Engineer: The target is the DUF3601 domain-containing protein from Sphingobium yanoikuyae.

Target sequence: MAANRRYMVVSEFVDFDGHVHREGEAWTFLGASYLPYDDGQSLFVSPDGKSEWHIRLQWRPDAQGHILDHFERYVQLEEVG

Starting minibinder: GPPEVIPLADFPVEELVPKSVTAEPDGEDDLVIIEDKAGRVAIFGAMPRFAANVVNVLNKFDKYSPDKKRKVRRFLAILFFLLEDSLQ

The predicted pose of the binder on its target:
């Protein structure tokens, strides 16, 4: 498993697949991909170091564009401040 | 929402120089090294599955429309925000 820092959801959001990520959800960041053709931003994370979650966000105004435009308001380093 | 005080919106994509280094023959240890003009380095060795996408968007950056350039800039800024490594 990559030795990335842990992050926490600090403001609730709904991803492209309809999954709700509630305040307090925490995971280790593993990596990200961006597919310009469909504005697809993927985040790959692990809540427990043994499973991998795929959080999909579409960078469109009618989808998750507001989340991606303000990403630091939704996800922050777990041990910050 | 407004992009005004988002530190990620001004990520200096134009200063990034991708360098790919294969450290291991069998895949998951491929290193992608990205330097800025000041010689600050981000290393993606722990994430070889995503390294090709980073290099691809950097190589195509100049050809993207202004809107796509903005999205690529923010993609990379979010990625580096989550990696702890900085090209500042």
């Amino acid at each position: 498993m990559a030795a990335n820092r842990r992050y926490m959801v600090v403001s609730e959001f709904v991803d492209f697949d309809g999954h709700v990520h509630r305040e307090g959800e925490a995971w280790t960041f593993l990596g990200a991909s961006y597919l310009p053709y469909d504005d697809g931003q993927s985040l790959f994370v692990s809540p427990d170091g043994k499973s991998e979650w795929h959080i999909r966000l579409q960078w469109r105004p009618d989808a998750q564009g507001h989340i991606l435009d303000h990403f630091e308001r939704y996800v922050q380093l777990e041990e910050v401040g | 929402g407004p992009p005004e005080v988002i530190p990620l919106a001004d990520f200096p994509v134009e200063e990034l120089v991708p360098k790919s280094v294969t450290a291991e023959p069998d895949g998951e240890d491929d290193l992608v090294i990205i330097e800025d003009k000041a010689g600050r380095v981000a290393i993606f060795g722990a994430m070889p599955r995503f390294a090709a996408n980073v290099v691809n968007v950097l190589n195509k950056f100049d050809k993207y429309s202004p809107d796509k350039k903005r999205k690529v800039r923010r993609f990379l800024a979010i990625l580096f925000f989550l990696l702890e490594d900085s090209l500042q």

Analyst: All structures and binding effects here are computed, not measured, and may be mistaken.

Engineer: The first step gives the binder glutamate in place of Lys19, leucine in place of Ala46, asparagine in place of Lys60 and methionine in place of Phe75. What happens?

Analyst: Only Phe75 has steady contacts, with target Ala32, Ser33, Tyr34 and Gln41. The result is a large predicted loss, with no reliable pose. Removing that broad ring is a plausible cause.

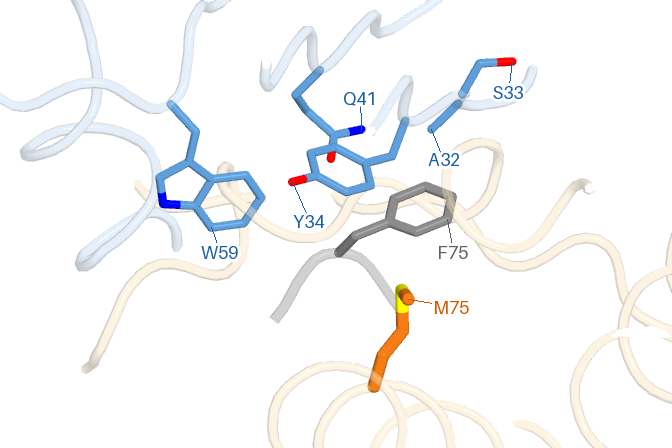
Methionine in place of Phe75, overlaid on the template's pose near target Tyr34 and Gln41, with the old side chain gray, the new orange and the target blue. In every panel, a dashed line is a polar contact in that particular model; the description keeps to bonds found in a majority of the models.

Engineer: The starting design remains our template. What about asparagine in place of Tyr64 and phenylalanine in place of Leu83?

Analyst: The originals rest on target Pro36 and Phe29, respectively. This is a predicted loss. The binder's placement becomes uncertain, so contacts cannot explain it.

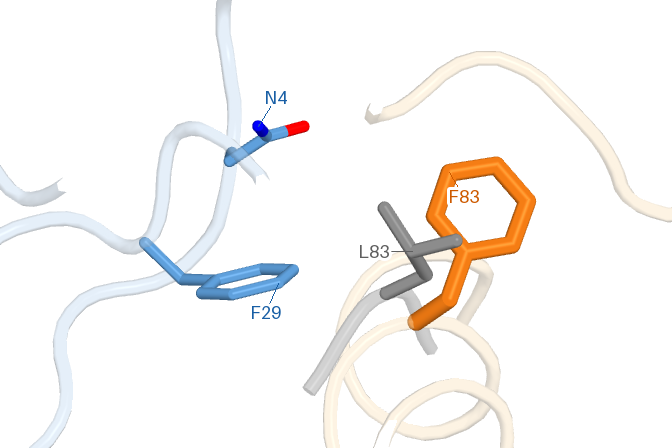
Phenylalanine in place of Leu83, near target Asn4 and Phe29.

Engineer: And serine in place of Met47, lysine in place of Tyr64 and leucine in place of Val72?

Analyst: Met47 grazes target Leu30 and Gly31, Tyr64 meets target Pro36, and Val72 meets target Tyr34. A large predicted loss follows, without a dependable pose. Disturbed nonpolar packing may contribute.

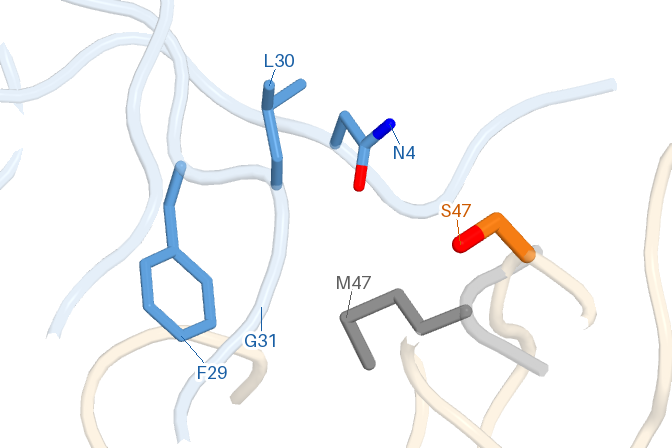
Serine in place of Met47, near target Leu30 and Gly31.

Engineer: Suppose we put asparagine in place of Ile6, isoleucine in place of Met47 and asparagine in place of Lys71?

Analyst: Ile6 has no steady contact and Met47 hardly any, but Lys71 lies against target Tyr34 and Trp59 and salt-bridges target Asp39. The predicted loss is large, and the pose unresolved. Asparagine probably lacks the reach and charge needed at 71.

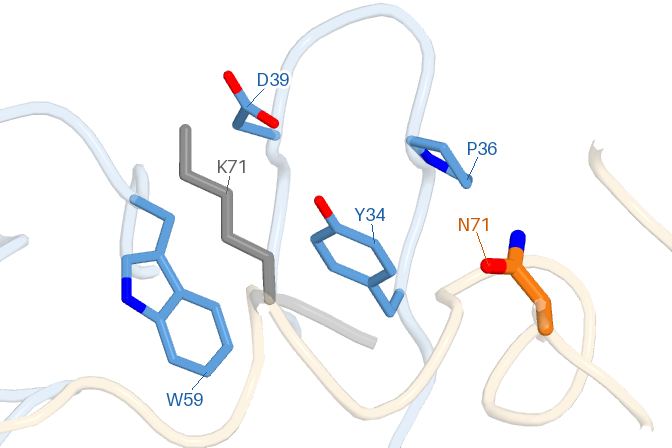
Asparagine in place of Lys71, overlaid on the template's pose near target Tyr34, Asp39 and Trp59.

Engineer: How about leucine in place of Phe50 and tyrosine in place of Phe81?

Analyst: Phe50, in the first helix, covers target Gly31 and Phe44. Phe81, in the second, touches target Phe71 and hydrogen-bonds through its backbone to target Tyr7. The pair brings a predicted gain and becomes the template. Leu50 shifts to target Ala32, while Tyr81 adds packing on target Glu72 and a hydrogen bond to the backbone of target Val75. That bond may help, though neither substitution is isolated.

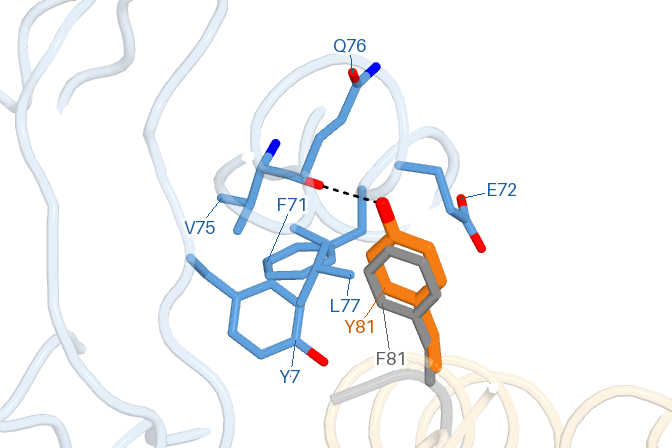
Tyrosine in place of Phe81, near target Phe71, Glu72 and Val75.

Engineer: Next, tyrosine in place of Asn53, serine in place of Arg70, tryptophan in place of Lys71 and valine in place of Phe75?

Analyst: Asn53 hydrogen-bonds to the backbone of target Tyr34, Arg70 and Lys71 pair with target Asp69 and Asp39, and Phe75 covers target Tyr34. It is a large predicted loss, with no credible pose. Removing two salt bridges and a ring together likely costs too much.

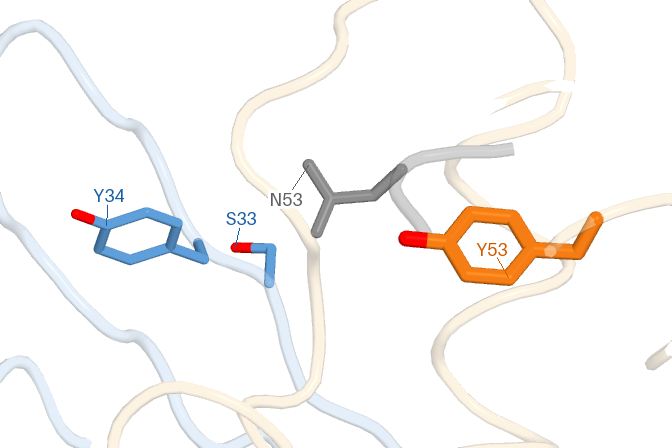
Tyrosine in place of Asn53, overlaid on the template's pose near target Ser33 and Tyr34.

Engineer: What of serine in place of Tyr81 and methionine in place of Leu87?

Analyst: Tyr81 engages target Tyr7, Phe71, Glu72 and Val75, while Leu87 has no steady partner. They give a predicted loss. Met87 also stays free, and Ser81 only brushes target Tyr7, suggesting that a hydroxyl without the ring falls short.

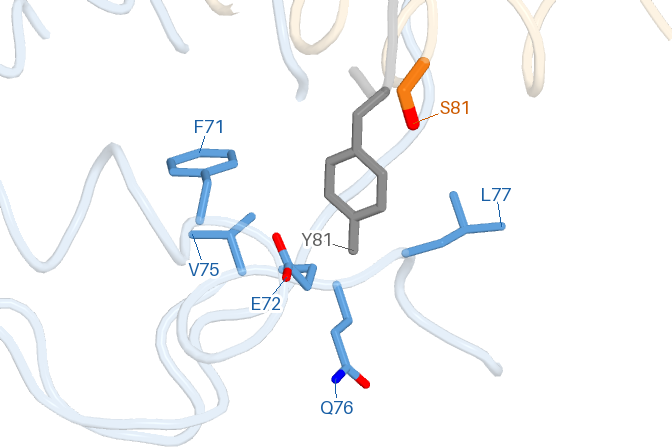
Serine in place of Tyr81, near target Phe71, Glu72 and Val75.

Engineer: And phenylalanine in place of Tyr81, with aspartate in place of Ser86?

Analyst: Tyr81 has those same partners, and Ser86 skims target Arg5. Here the predicted loss is large. No trustworthy pose emerges, leaving the cause open.

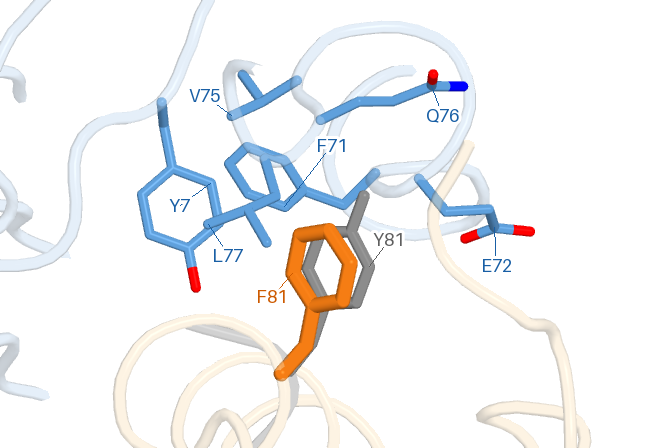
Phenylalanine in place of Tyr81, near target Tyr7, Phe71 and Val75.

Engineer: What comes of valine in place of Leu50, isoleucine in place of Leu83 and alanine in place of Leu87?

Analyst: Leu50 touches target Ala32, Leu83 touches target Phe29, and Leu87 nothing steadily. A large predicted gain makes this the template. Val50 spans target Gly31, Ala32 and Phe44, and binder Arg49 regains the starting design's salt bridge with target Glu52. Ile83 makes only faint contact and Ala87 none, so better seating of the first helix is a possible explanation.

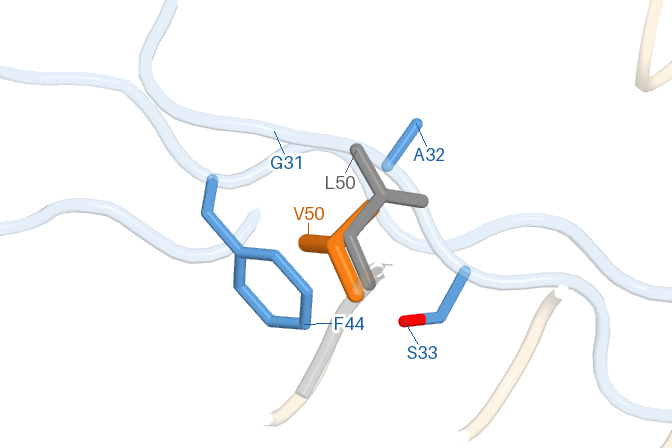
Valine in place of Leu50, near target Gly31, Ala32 and Phe44.

Engineer: Now arginine in place of Lys71, methionine in place of Phe75 and arginine in place of Glu84?

Analyst: Lys71 and Phe75 share target Tyr34, and Lys71 and Glu84 salt-bridge target Asp39 and Arg5, respectively. The combination suffers a large predicted loss. Both bridges vanish, although Arg71 stays positive, and Met75 misses target Ala32 and Ser33. Each could contribute.

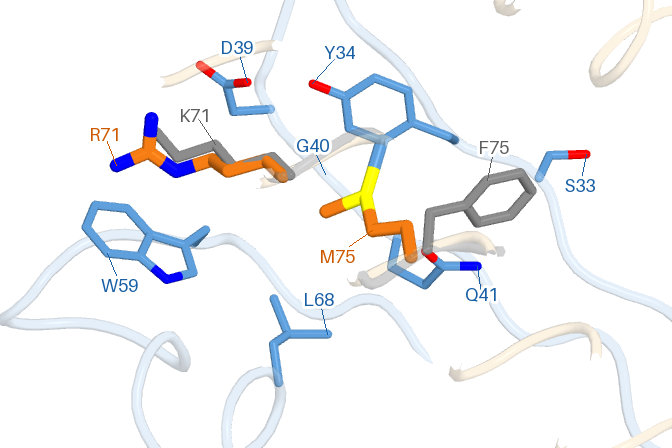
Methionine in place of Phe75 and arginine in place of Lys71, near target Tyr34, Asp39 and Trp59.

Engineer: Consider methionine in place of Asp29, methionine in place of Phe75, valine in place of Ile83 and tryptophan in place of Glu84.

Analyst: Asp29 touches target Met1, Phe75 fills its usual patch, Ile83 grazes target Tyr7 and Phe29, and Glu84 pairs with target Arg5. Again, a large predicted loss. Val83 packs against target Phe29, but Met29 loses contact, Trp84 cannot form the bridge, and Met75 reaches only target Tyr34 and Gln41. A flexible chain seems a poor substitute for that flat ring.

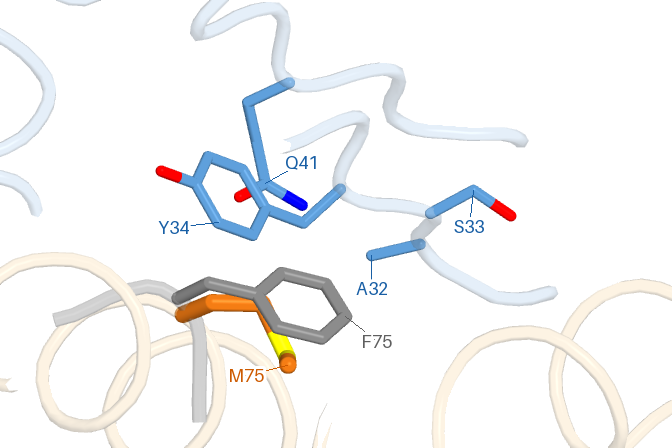
Methionine in place of Phe75, near target Ala32, Ser33, Tyr34 and Gln41.

Engineer: What about histidine in place of Arg49, phenylalanine in place of Val50, leucine in place of Phe75 and serine in place of Ile83?

Analyst: Arg49 pairs with target Glu52, Val50 and Phe75 flank target Ala32, and Ile83 is marginal. The step ends in a large predicted loss. His49 disengages, Ser83 remains marginal, Phe50 keeps only target Phe44 and Leu75 only target Tyr34. Both helices appear to lose grip.

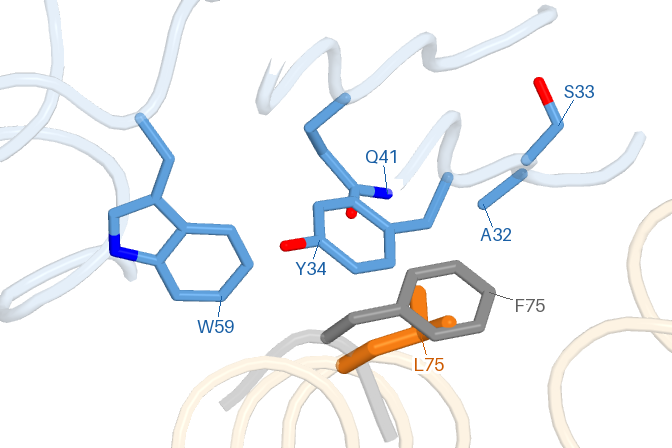
Leucine in place of Phe75, near target Ala32, Tyr34 and Gln41.

Engineer: And histidine in place of Arg49, arginine in place of Asn53, glycine in place of Lys68 and histidine in place of Tyr81?

Analyst: Arg49 and Lys68 bridge to target Glu52 and Asp39, while Asn53, Lys68 and Tyr81 hydrogen-bond to the target's backbone. The predicted loss is large, with no settled pose. Too many polar anchors may go at once.

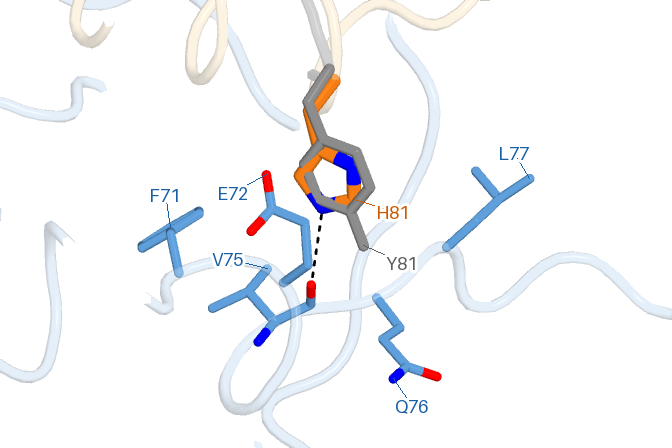
Histidine in place of Tyr81, near target Phe71, Glu72 and Val75.

Engineer: How do lysine in place of Asn59 and leucine in place of Ile83 fare?

Analyst: Asn59 has no steady partner, and Ile83 lightly touches target Tyr7 and Phe29. Predicted binding is essentially unchanged, so the template stays. Lys59 remains free and Leu83 packs against target Phe29, suggesting either isomer serves at 83.

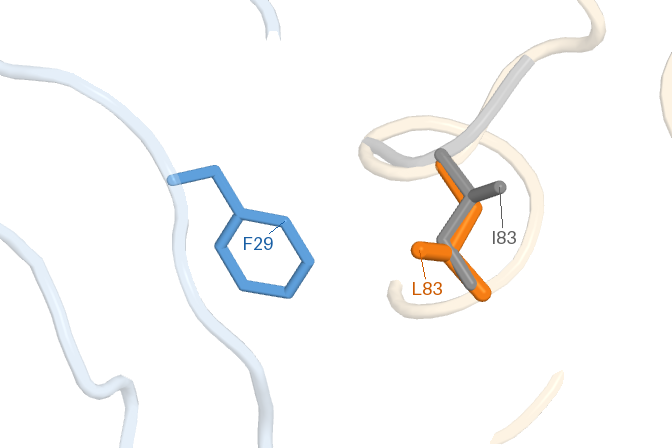
Leucine in place of Ile83, beside target Phe29.

Engineer: What about phenylalanine in place of Val50, phenylalanine in place of Tyr81 and aspartate in place of Ser86?

Analyst: Val50 sits on target Gly31, Ala32 and Phe44, Tyr81 bonds to target Tyr7 and Val75, and Ser86 is free. There is no appreciable predicted change, and the template stands. Phe50 adds target Leu30, while Phe81 keeps packing but loses its hydrogen bonds. The substitutions at 81 and 86 gave a large predicted loss earlier, so their effect apparently depends on the surrounding sequence.

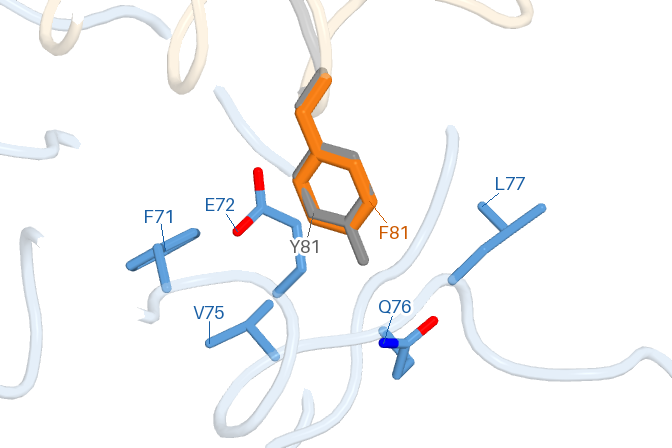
Phenylalanine in place of Tyr81, near target Phe71, Glu72 and Val75.

Engineer: Then glutamate in place of Phe75, phenylalanine in place of Leu79 and tyrosine in place of Glu84?

Analyst: The originals contact target Tyr34 and its neighbors, target Phe29 and target Arg5, respectively. This yields a large predicted loss and no convincing pose. Burying a charge at 75 is probably costly.

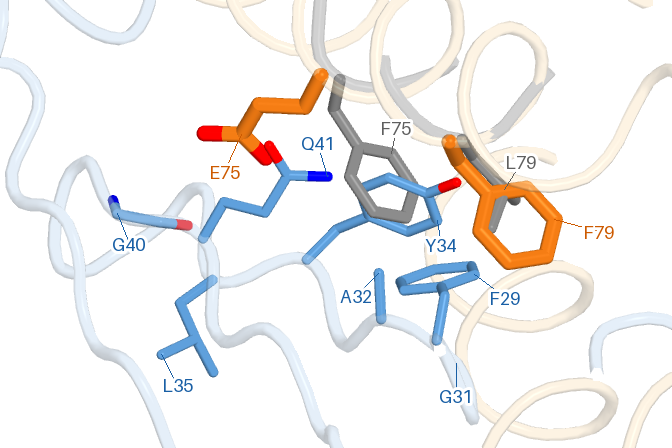
Glutamate in place of Phe75 and phenylalanine in place of Leu79, near target Phe29 and Tyr34.

Engineer: And lysine in place of Gly45, phenylalanine in place of Val50, leucine in place of Ile83 and aspartate in place of Ser86?

Analyst: Gly45 and Ser86 lack steady contacts, Val50 covers target Gly31, Ala32 and Phe44, and Ile83 brushes target Phe29. A predicted gain makes this the template. Phe50 packs against target Leu30, Gly31 and Phe44, and Leu83 against target Phe29, while Lys45 and Asp86 stay free. Similar packing appeared in the neutral steps, so contacts do not fully explain the gain.

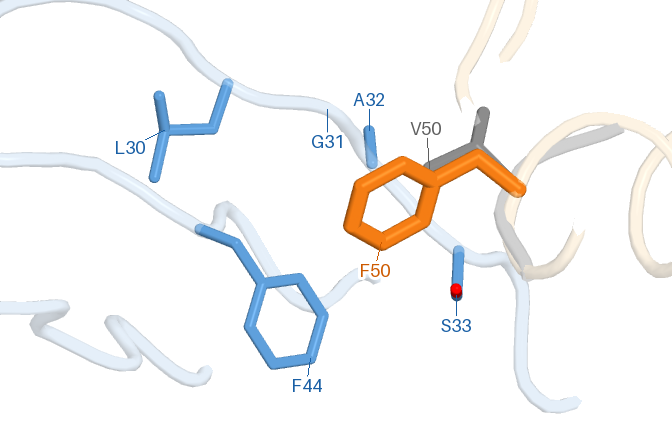
Phenylalanine in place of Val50, near target Leu30, Gly31 and Phe44.

Engineer: Which design is best overall?

Analyst: That one, a large predicted gain over the start, with a confidently modelled interface. Its net changes are Lys45, Tyr81, Asp86 and Ala87.

Final sequence: GPPEVIPLADFPVEELVPKSVTAEPDGEDDLVIIEDKAGRVAIFKAMPRFAANVVNVLNKFDKYSPDKKRKVRRFLAILFYLLEDDAQ

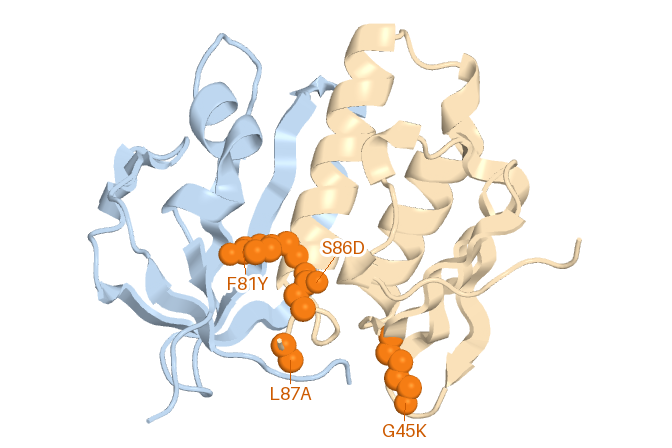
The final complex, with the target pale blue, the binder pale orange and side chains differing from the start as orange spheres.

Engineer: What does this target want from a binder?

Analyst: The predictions favor phenylalanine at binder position 75, against target Tyr34, and an aromatic ring at 81, against target Phe71, preferably tyrosine to reach the target's backbone. Position 50 accepts valine or phenylalanine, and aliphatic residues at 78, 79, 82 and 83 cover the patch around target Phe29 and Phe71.

Around that core, they favor binder Asn53 for its hydrogen bond, and Arg49, Lys68, Arg70, Lys71 and Arg74 facing the target's acidic residues. They disfavor replacing Phe75, shrinking 81 to serine or disrupting the salt bridges, although substitutions always came in groups, so individual effects remain inferences.